Q: The target is the FlgN protein from Flavobacteriia.

Target sequence: MKSKILKDWQNREKSIEELHNDSIVWISEINFIRDEIRFLEHLLKDNYIDCLSAGLYKKIETLVNQMSFERVAGKTLEIVIKEQEAVLSNLIKTNSVLSNKNYLDNHRKLEFEMDSFAAKYKRIKKEIFEIIENVMKQKEQKKLLS

Starting minibinder: MSDREFLKRMARAYIKHEGLNYGKLVEFIASHLMDYGETDDPEEAREIAEEIVNEVLEEIEEEEEE

Predicted starting complex, target first:
Amino acid sequence: MKSKILKDWQNREKSIEELHNDSIVWISEINFIRDEIRFLEHLLKDNYIDCLSAGLYKKIETLVNQMSFERVAGKTLEIVIKEQEAVLSNLIKTNSVLSNKNYLDNHRKLEFEMDSFAAKYKRIKKEIFEIIENVMKQKEQKKLLS
Amino acid sequence: MSDREFLKRMARAYIKHEGLNYGKLVEFIASHLMDYGETDDPEEAREIAEEIVNEVLEEIEEEEEE
């Protein structure tokens, strides 16, 4: 019962206002993630020597490469979202938004891509914070023991 | 090191590298609280994040007075 109700809500058709609001939210998320990636890169640079001492060079290299890929993905998604907003604007003028299957299918695909983008970023952020926290704890423990 | 103490250190690092932008810093901390399941309510996450950020700012101000 609850599972079917939740599934129906998730699959319901979106209004024109909701379609437009998705784009606003997605752009805000992309900008937020871009700013956070900049911070995370600086955070890793500040802790680079301690990470090397912990034997984490390859892990850090992988994460930096993944963040670079996320930067490019975010920029690409931003461009596509803006293009889709232009299409939406034209379809509104002809009162054809909800009857245009191609636009609606593209919007759903974009929603999936945004969810994947955000989920990948969250995993990268989590790994970086775990590394930094562990390195800081180890540094403090060594200080107490000396 | 507690989770709260770690977040306060991340807030200080954020201020160091990005400068003090209260709204962005609160959003950064709140996003972390939501991502790791500390709360599923965005308003509660923001309130907790503001408490953490305010504590950090008070500590920085006290350090500057000394």

A: All the structures and binding outcomes here are predictions, with no measurements behind them.

Q: The first mutant combines R9P, M10F, E18L and D35Q. On the target, the old arginine pairs with E140, the methionine touches L43, F129 and M136, the glutamate meets R38 and F39, and the aspartate pairs with K122 and K125. What happens?

A: A large predicted loss, so the starting sequence remains the working design. No reliable binding position emerges. Removing salt bridges and putting proline in helix 1 could both hurt, but the swaps can't be separated.

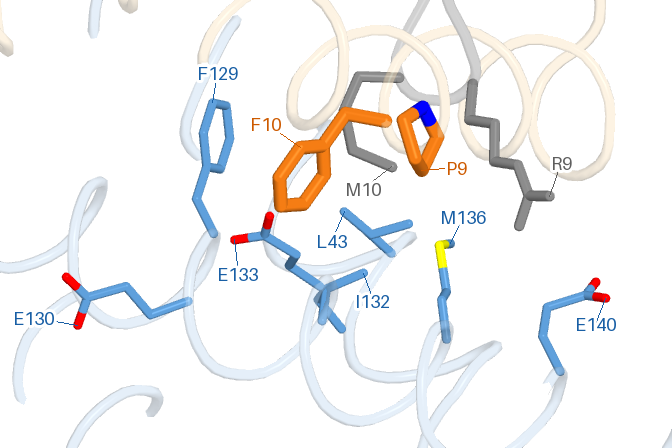
M10F and R9P near target L43, F129, M136 and E140, with old side chains gray, new ones orange and target residues blue. The close-ups each come from a single predicted structure, whose polar contacts are dashed; the text counts only contacts that most of the models share.

Q: Binder E27, in helix 2, rests against target F32. What does E27D do?

A: It gives a predicted gain and joins the working design. The shorter aspartate only grazes F32, so the contacts don't explain the improvement.

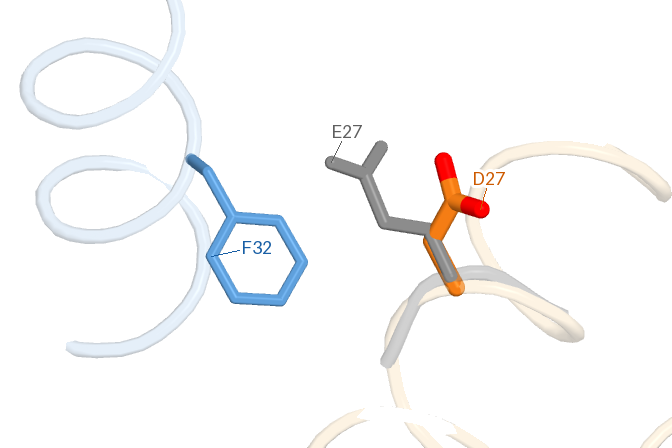
E27D beside target F32.

Q: What about R9Y with H17Q? In helix 1, the arginine pairs with target E140, while the histidine touches target H42 and hydrogen-bonds to D46.

A: That is a predicted loss. The tyrosine reaches target L43, M136 and N47, and the glutamine keeps the histidine's partners while adding F39. Salt bridges to target E140 and, from binder K16, to D46 disappear, which may outweigh the additions.

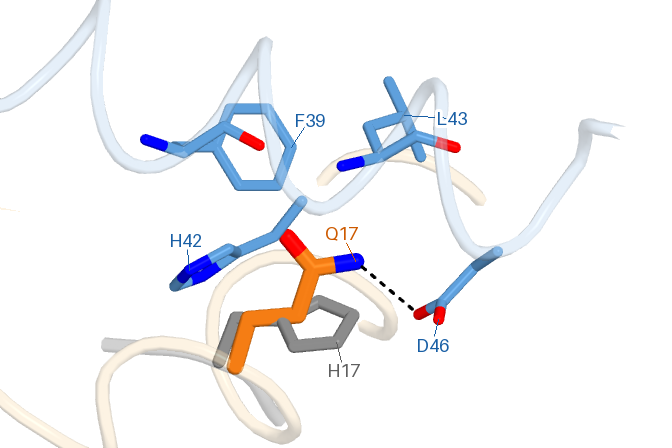
H17Q among target F39, H42, L43 and D46.

Q: Binder M10 currently lies against target L43 and M136. How does M10Q fare?

A: It brings a predicted loss. Glutamine touches target L43 and F129, and binder D35 loses its salt bridge to target K122. A polar amide probably suits this greasy patch less well than methionine.

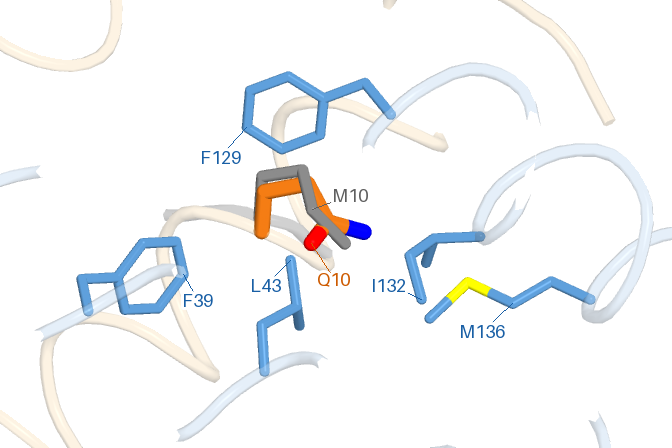
M10Q with target F39, L43, F129, I132 and M136.

Q: And D27R, where the binder's aspartate just brushes target F32?

A: A large predicted gain, and R27 enters the working design. Arginine lies against F32 and hydrogen-bonds to target S28, while binder Y36 picks up target F129. Its long chain seems able to cover the ring and still deliver a polar tip to the serine.

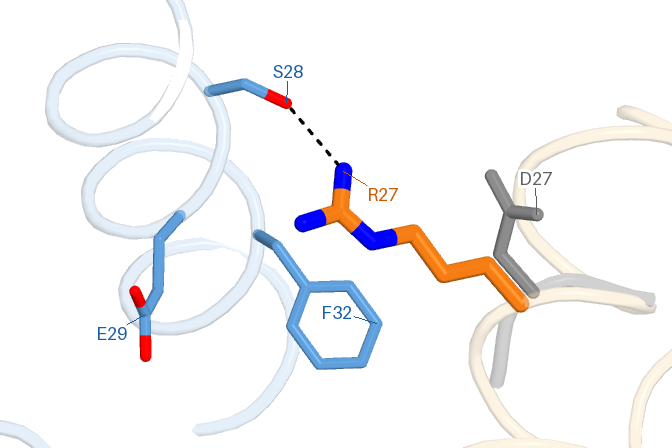
D27R near target S28, E29 and F32.

Q: Binder F6, in helix 1, nestles against target I132, E133 and M136. What comes of F6V?

A: The predicted loss is large. Of those partners, valine retains only E133. It is probably too short to fill the space the ring occupies against the two hydrophobic residues.

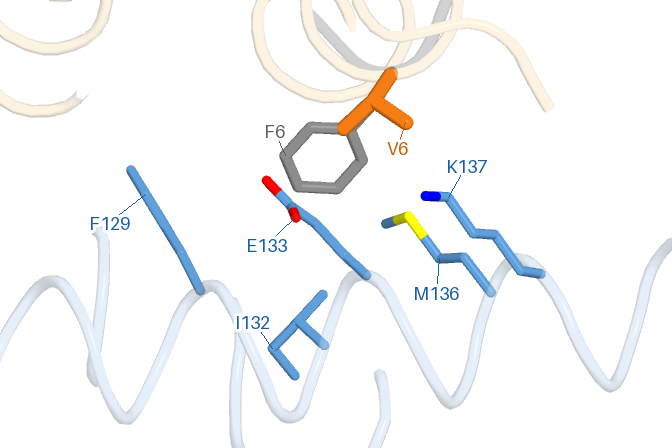
F6V facing target F129, I132, E133, M136 and K137.

Q: Suppose A13V, Y14F, R27A and S31G come together. Binder A13 and Y14 touch target F39, while R27 and S31 touch target F32 and hydrogen-bond to S28 and K125, respectively.

A: This mutant shows a large predicted loss and can't be placed on the target with confidence. Stripping side chains away from F32 may contribute, as may glycine's tendency to loosen a helix.

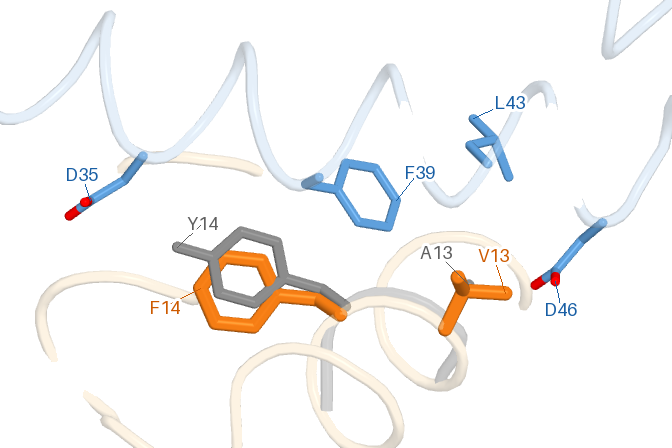
A13V and Y14F, overlaid on the earlier design's pose, near target D35, F39, L43 and D46.

Q: How about A13V, H17Y, R27Q and D35E? The alanine meets target F39, the histidine H42 and D46, the arginine S28 and F32, and the aspartate K122, K125 and K126.

A: Again a large predicted loss, with no trustworthy structure to supply contacts. A13V is shared with the previous mutant, but both also give up R27, so valine can't be singled out.

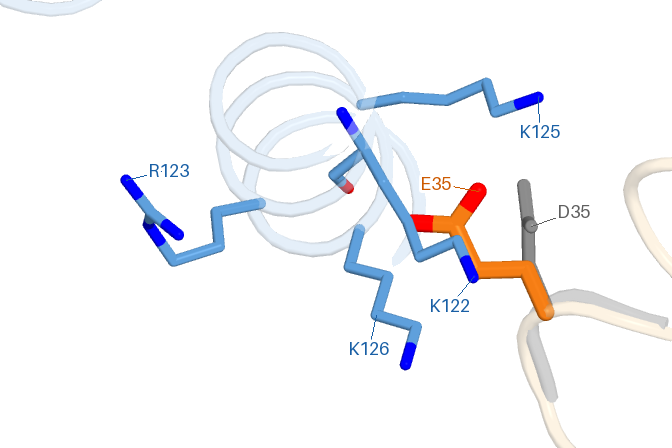
Binder D35E, overlaid on the earlier design's pose, beside target K122, R123, K125 and K126.

Q: Take M10E, Y14L, F28L and D35E. On the target, the methionine touches L43, F129 and M136, the tyrosine F39, the phenylalanine E36, F39 and F129, and the aspartate those same lysines.

A: They produce a large predicted loss, and the binding position is uncertain. A charge in a hydrophobic patch and the removal of two aromatic rings are plausible causes.

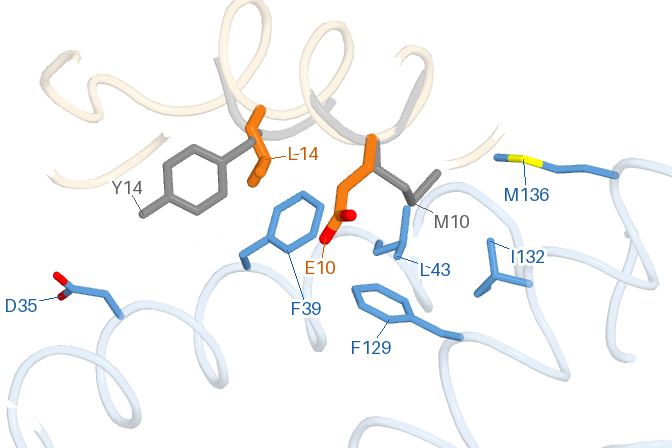
M10E and Y14L, overlaid on the earlier design's pose, with target F39, L43, F129 and M136.

Q: What of D3Q, A13L, H17P and H32Y? Binder D3 sits near the like-charged target E133, A13 touches target F39, H17 meets target H42 and D46, and H32 leans on target F129.

A: The result is a large predicted loss. Neither glutamine nor proline keeps a stable contact, leucine skims target L43, D46 and M136, and tyrosine stays on F129. Proline may distort helix 1, though it isn't tested alone.

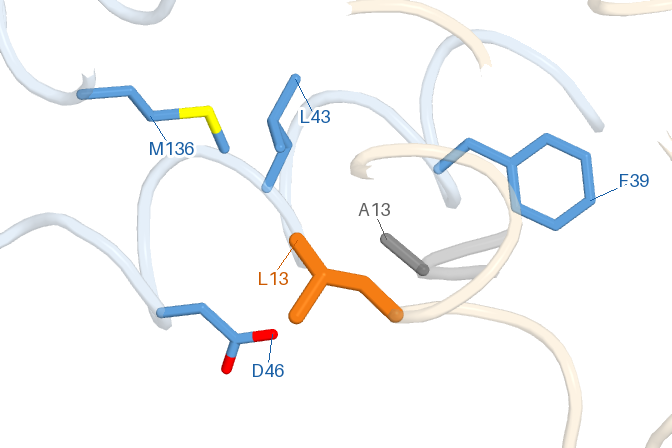
A13L near target F39, L43, D46 and M136.

Q: And H32Y paired with V53A? The histidine touches target F129, and the valine, in helix 3, has no lasting contact with the target.

A: A predicted gain, and both swaps are carried forward. Tyrosine rests on F129 and alanine stays off the interface, while binder M10 adds target I132 and binder Y36 adds target K125. The larger ring may fit better, but either swap could be responsible.

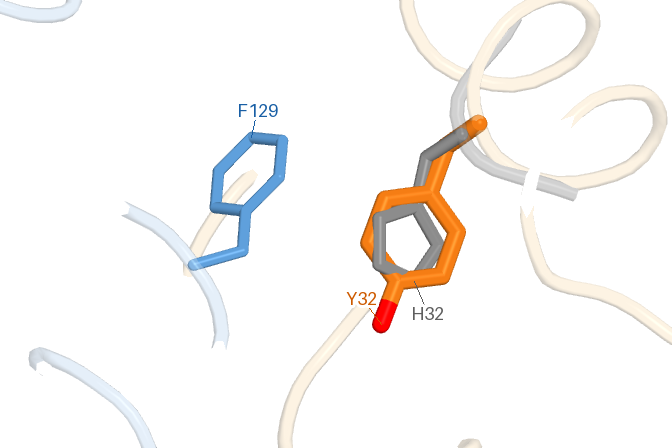
H32Y beside target F129.

Q: Next come A13G, H17V, M34L and Y36M. The alanine touches target F39, the histidine H42 and D46, and the methionine nothing consistently. The tyrosine lies against target K125, K126 and F129 and hydrogen-bonds to the backbone of K122 and K126.

A: Together they yield a predicted gain, and the working design takes all four. Glycine hardly reaches F39, valine settles against target R38, F39 and H42, leucine has no regular partner, and the new methionine touches K126 and F129. Binder D3 also gains a salt bridge to target K137. Better nonpolar packing around F39 might offset the lost hydrogen bonds, but no single swap can be credited.

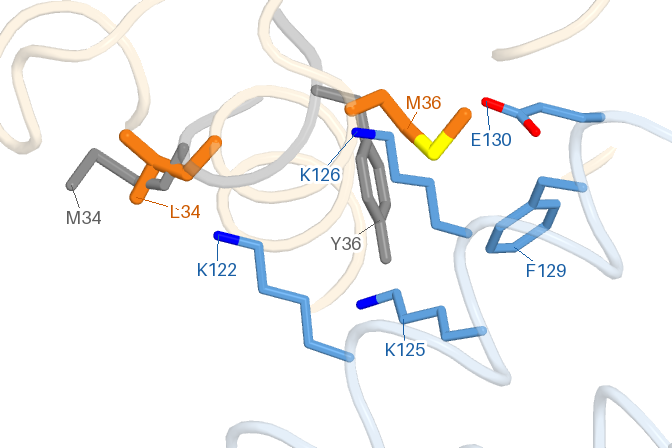
Y36M and M34L with target K122, K125, K126, F129 and E130.

Q: What happens with Y14F and E18Q? Binder Y14 touches target F39, and E18 pairs with target R38 while pressing near the target's like-charged D35.

A: Predicted binding is essentially unchanged, and neither is kept. Phenylalanine touches target D35 and F39, and glutamine hydrogen-bonds to that aspartate's backbone. Relief from repulsion may balance the missing salt bridge.

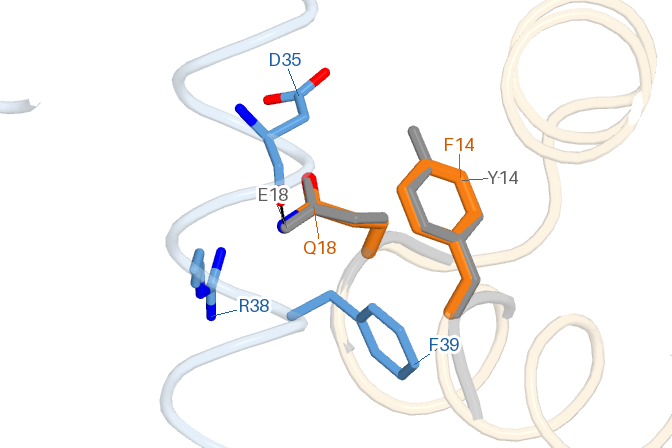
E18Q and Y14F near target D35, R38 and F39.

Q: Binder F6 now contacts target F129, I132, E133 and M136. What does F6Y do?

A: The prediction stays about level, so F6 remains. Tyrosine preserves those contacts and adds hydrogen bonds to the backbone of F129 and E133. The ring probably does the work, with the new bonds merely repaying the cost of taking a hydroxyl out of water.

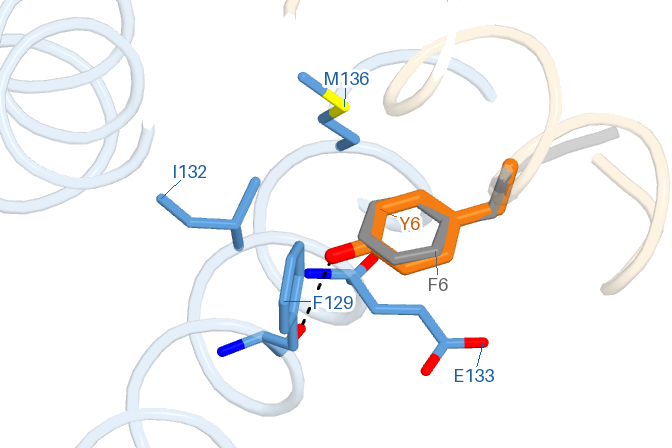
F6Y against target F129, I132, E133 and M136.

Q: And F6N, replacing the same ring in the same patch?

A: That gives a predicted loss. Asparagine holds no stable contact, and binder M1 lets go of target M136 and K137, although binder R9 gains M136 and Y32 gains target E133. With the valine and tyrosine results, this suggests position 6 needs a large aromatic side chain.

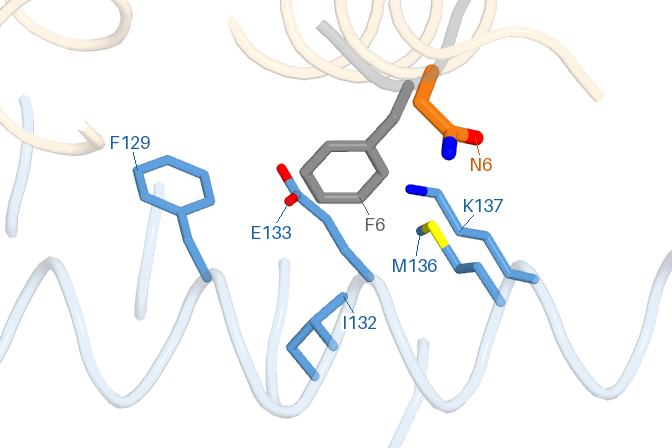
F6N with target F129, I132, E133, M136 and K137.

Q: In helix 2, binder F28 sits against target E36, F39 and F129. How does F28L turn out?

A: As a large predicted loss. Leucine touches only E36. Though hydrophobic, it apparently lacks the reach and flat face to span the two target rings.

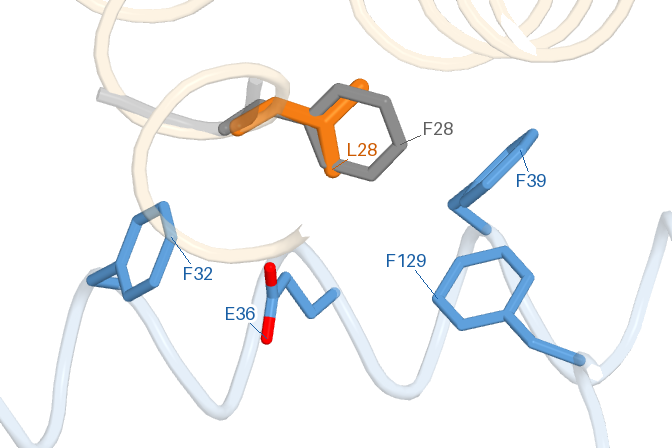
F28L among target F32, E36, F39 and F129.

Q: Binder R9 forms a salt bridge with target E140. What about R9K?

A: There is no appreciable predicted change, and R9 stays. Lysine drops the bridge and only brushes target M136, which suggests that this ion pair contributes little.

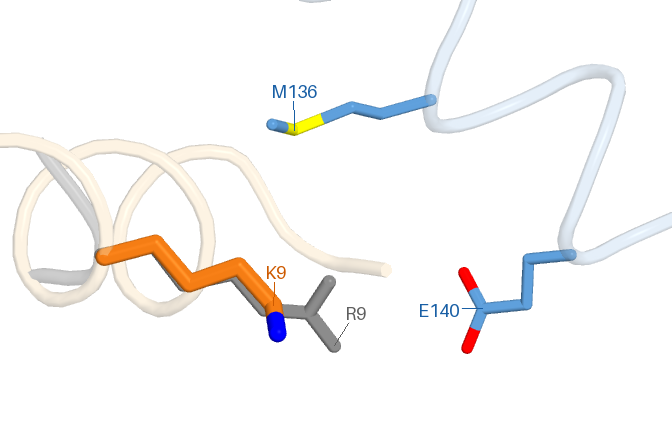
R9K near target M136 and E140.

Q: What follows from M1Q with R27W? Binder M1, in the opening loop, touches target M136 and K137 and has a backbone hydrogen bond with E140, while R27 meets target S28 and F32.

A: A large predicted loss. The binder sits differently, with tryptophan against target F69 and glutamine lacking a consistent partner. The bulky ring may fit poorly at the original site, but removing the methionine could matter too.

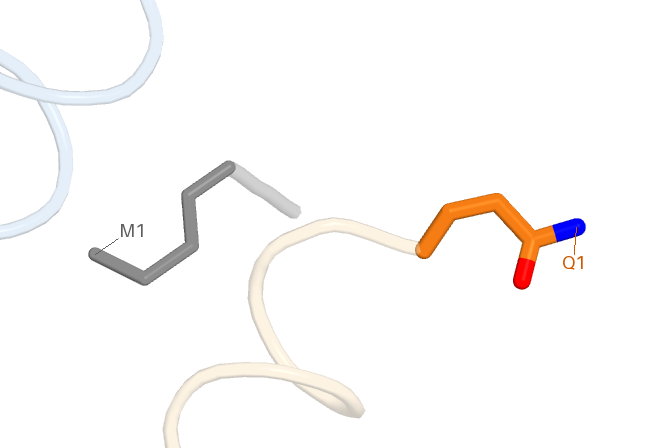
M1Q, with the old binder overlaid on the new pose and no target residue near enough to draw.

Q: And Y14R with F28L? Both old rings touch target F39, and binder F28 also meets target E36 and F129.

A: Here too the predicted loss is large, and no dependable complex emerges. F28L is already costly alone, so the arginine's share is unclear.

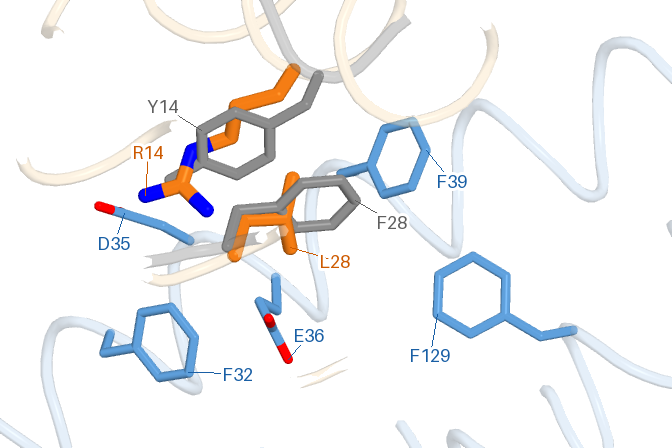
F28L and Y14R, overlaid on the earlier design's pose, with target F32, D35, E36, F39 and F129.

Q: Which design comes out best overall?

A: The working design carrying A13G, H17V, E27R (by way of aspartate), H32Y, M34L, Y36M and V53A. It shows a large predicted gain over the start, with a confidently modelled interface.

Final sequence: MSDREFLKRMARGYIKVEGLNYGKLVRFIASYLLDMGETDDPEEAREIAEEIANEVLEEIEEEEEE

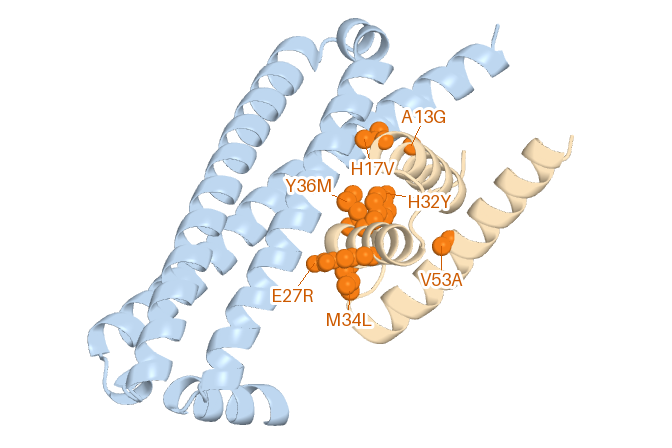
The whole final complex, with the target pale blue, the binder pale orange and side chains that differ from the start as orange spheres.

Q: So what does this target want from a binder?

A: The predictions favor two helices covering the target's hydrophobic surface at F39, L43, F129, I132 and M136. Single swaps give the clearest evidence, supporting phenylalanine or tyrosine at binder position 6, nonpolar methionine at 10 and phenylalanine at 28. At 27 they favor arginine, which reaches both F32 and S28 on the target.

Binder V17, Y32 and M36 extend the packing, though their support comes only from combined swaps. Around it, binder E18, K24 and D35 pair with target R38, D35 and K125, respectively, but none is tested alone, and a salt bridge or hydrogen bond need not improve predicted binding.

The predictions argue against shrinking the rings at binder positions 6 and 28 or putting a polar side chain at 10. Less directly, they also discourage proline in helix 1 and giving up R27.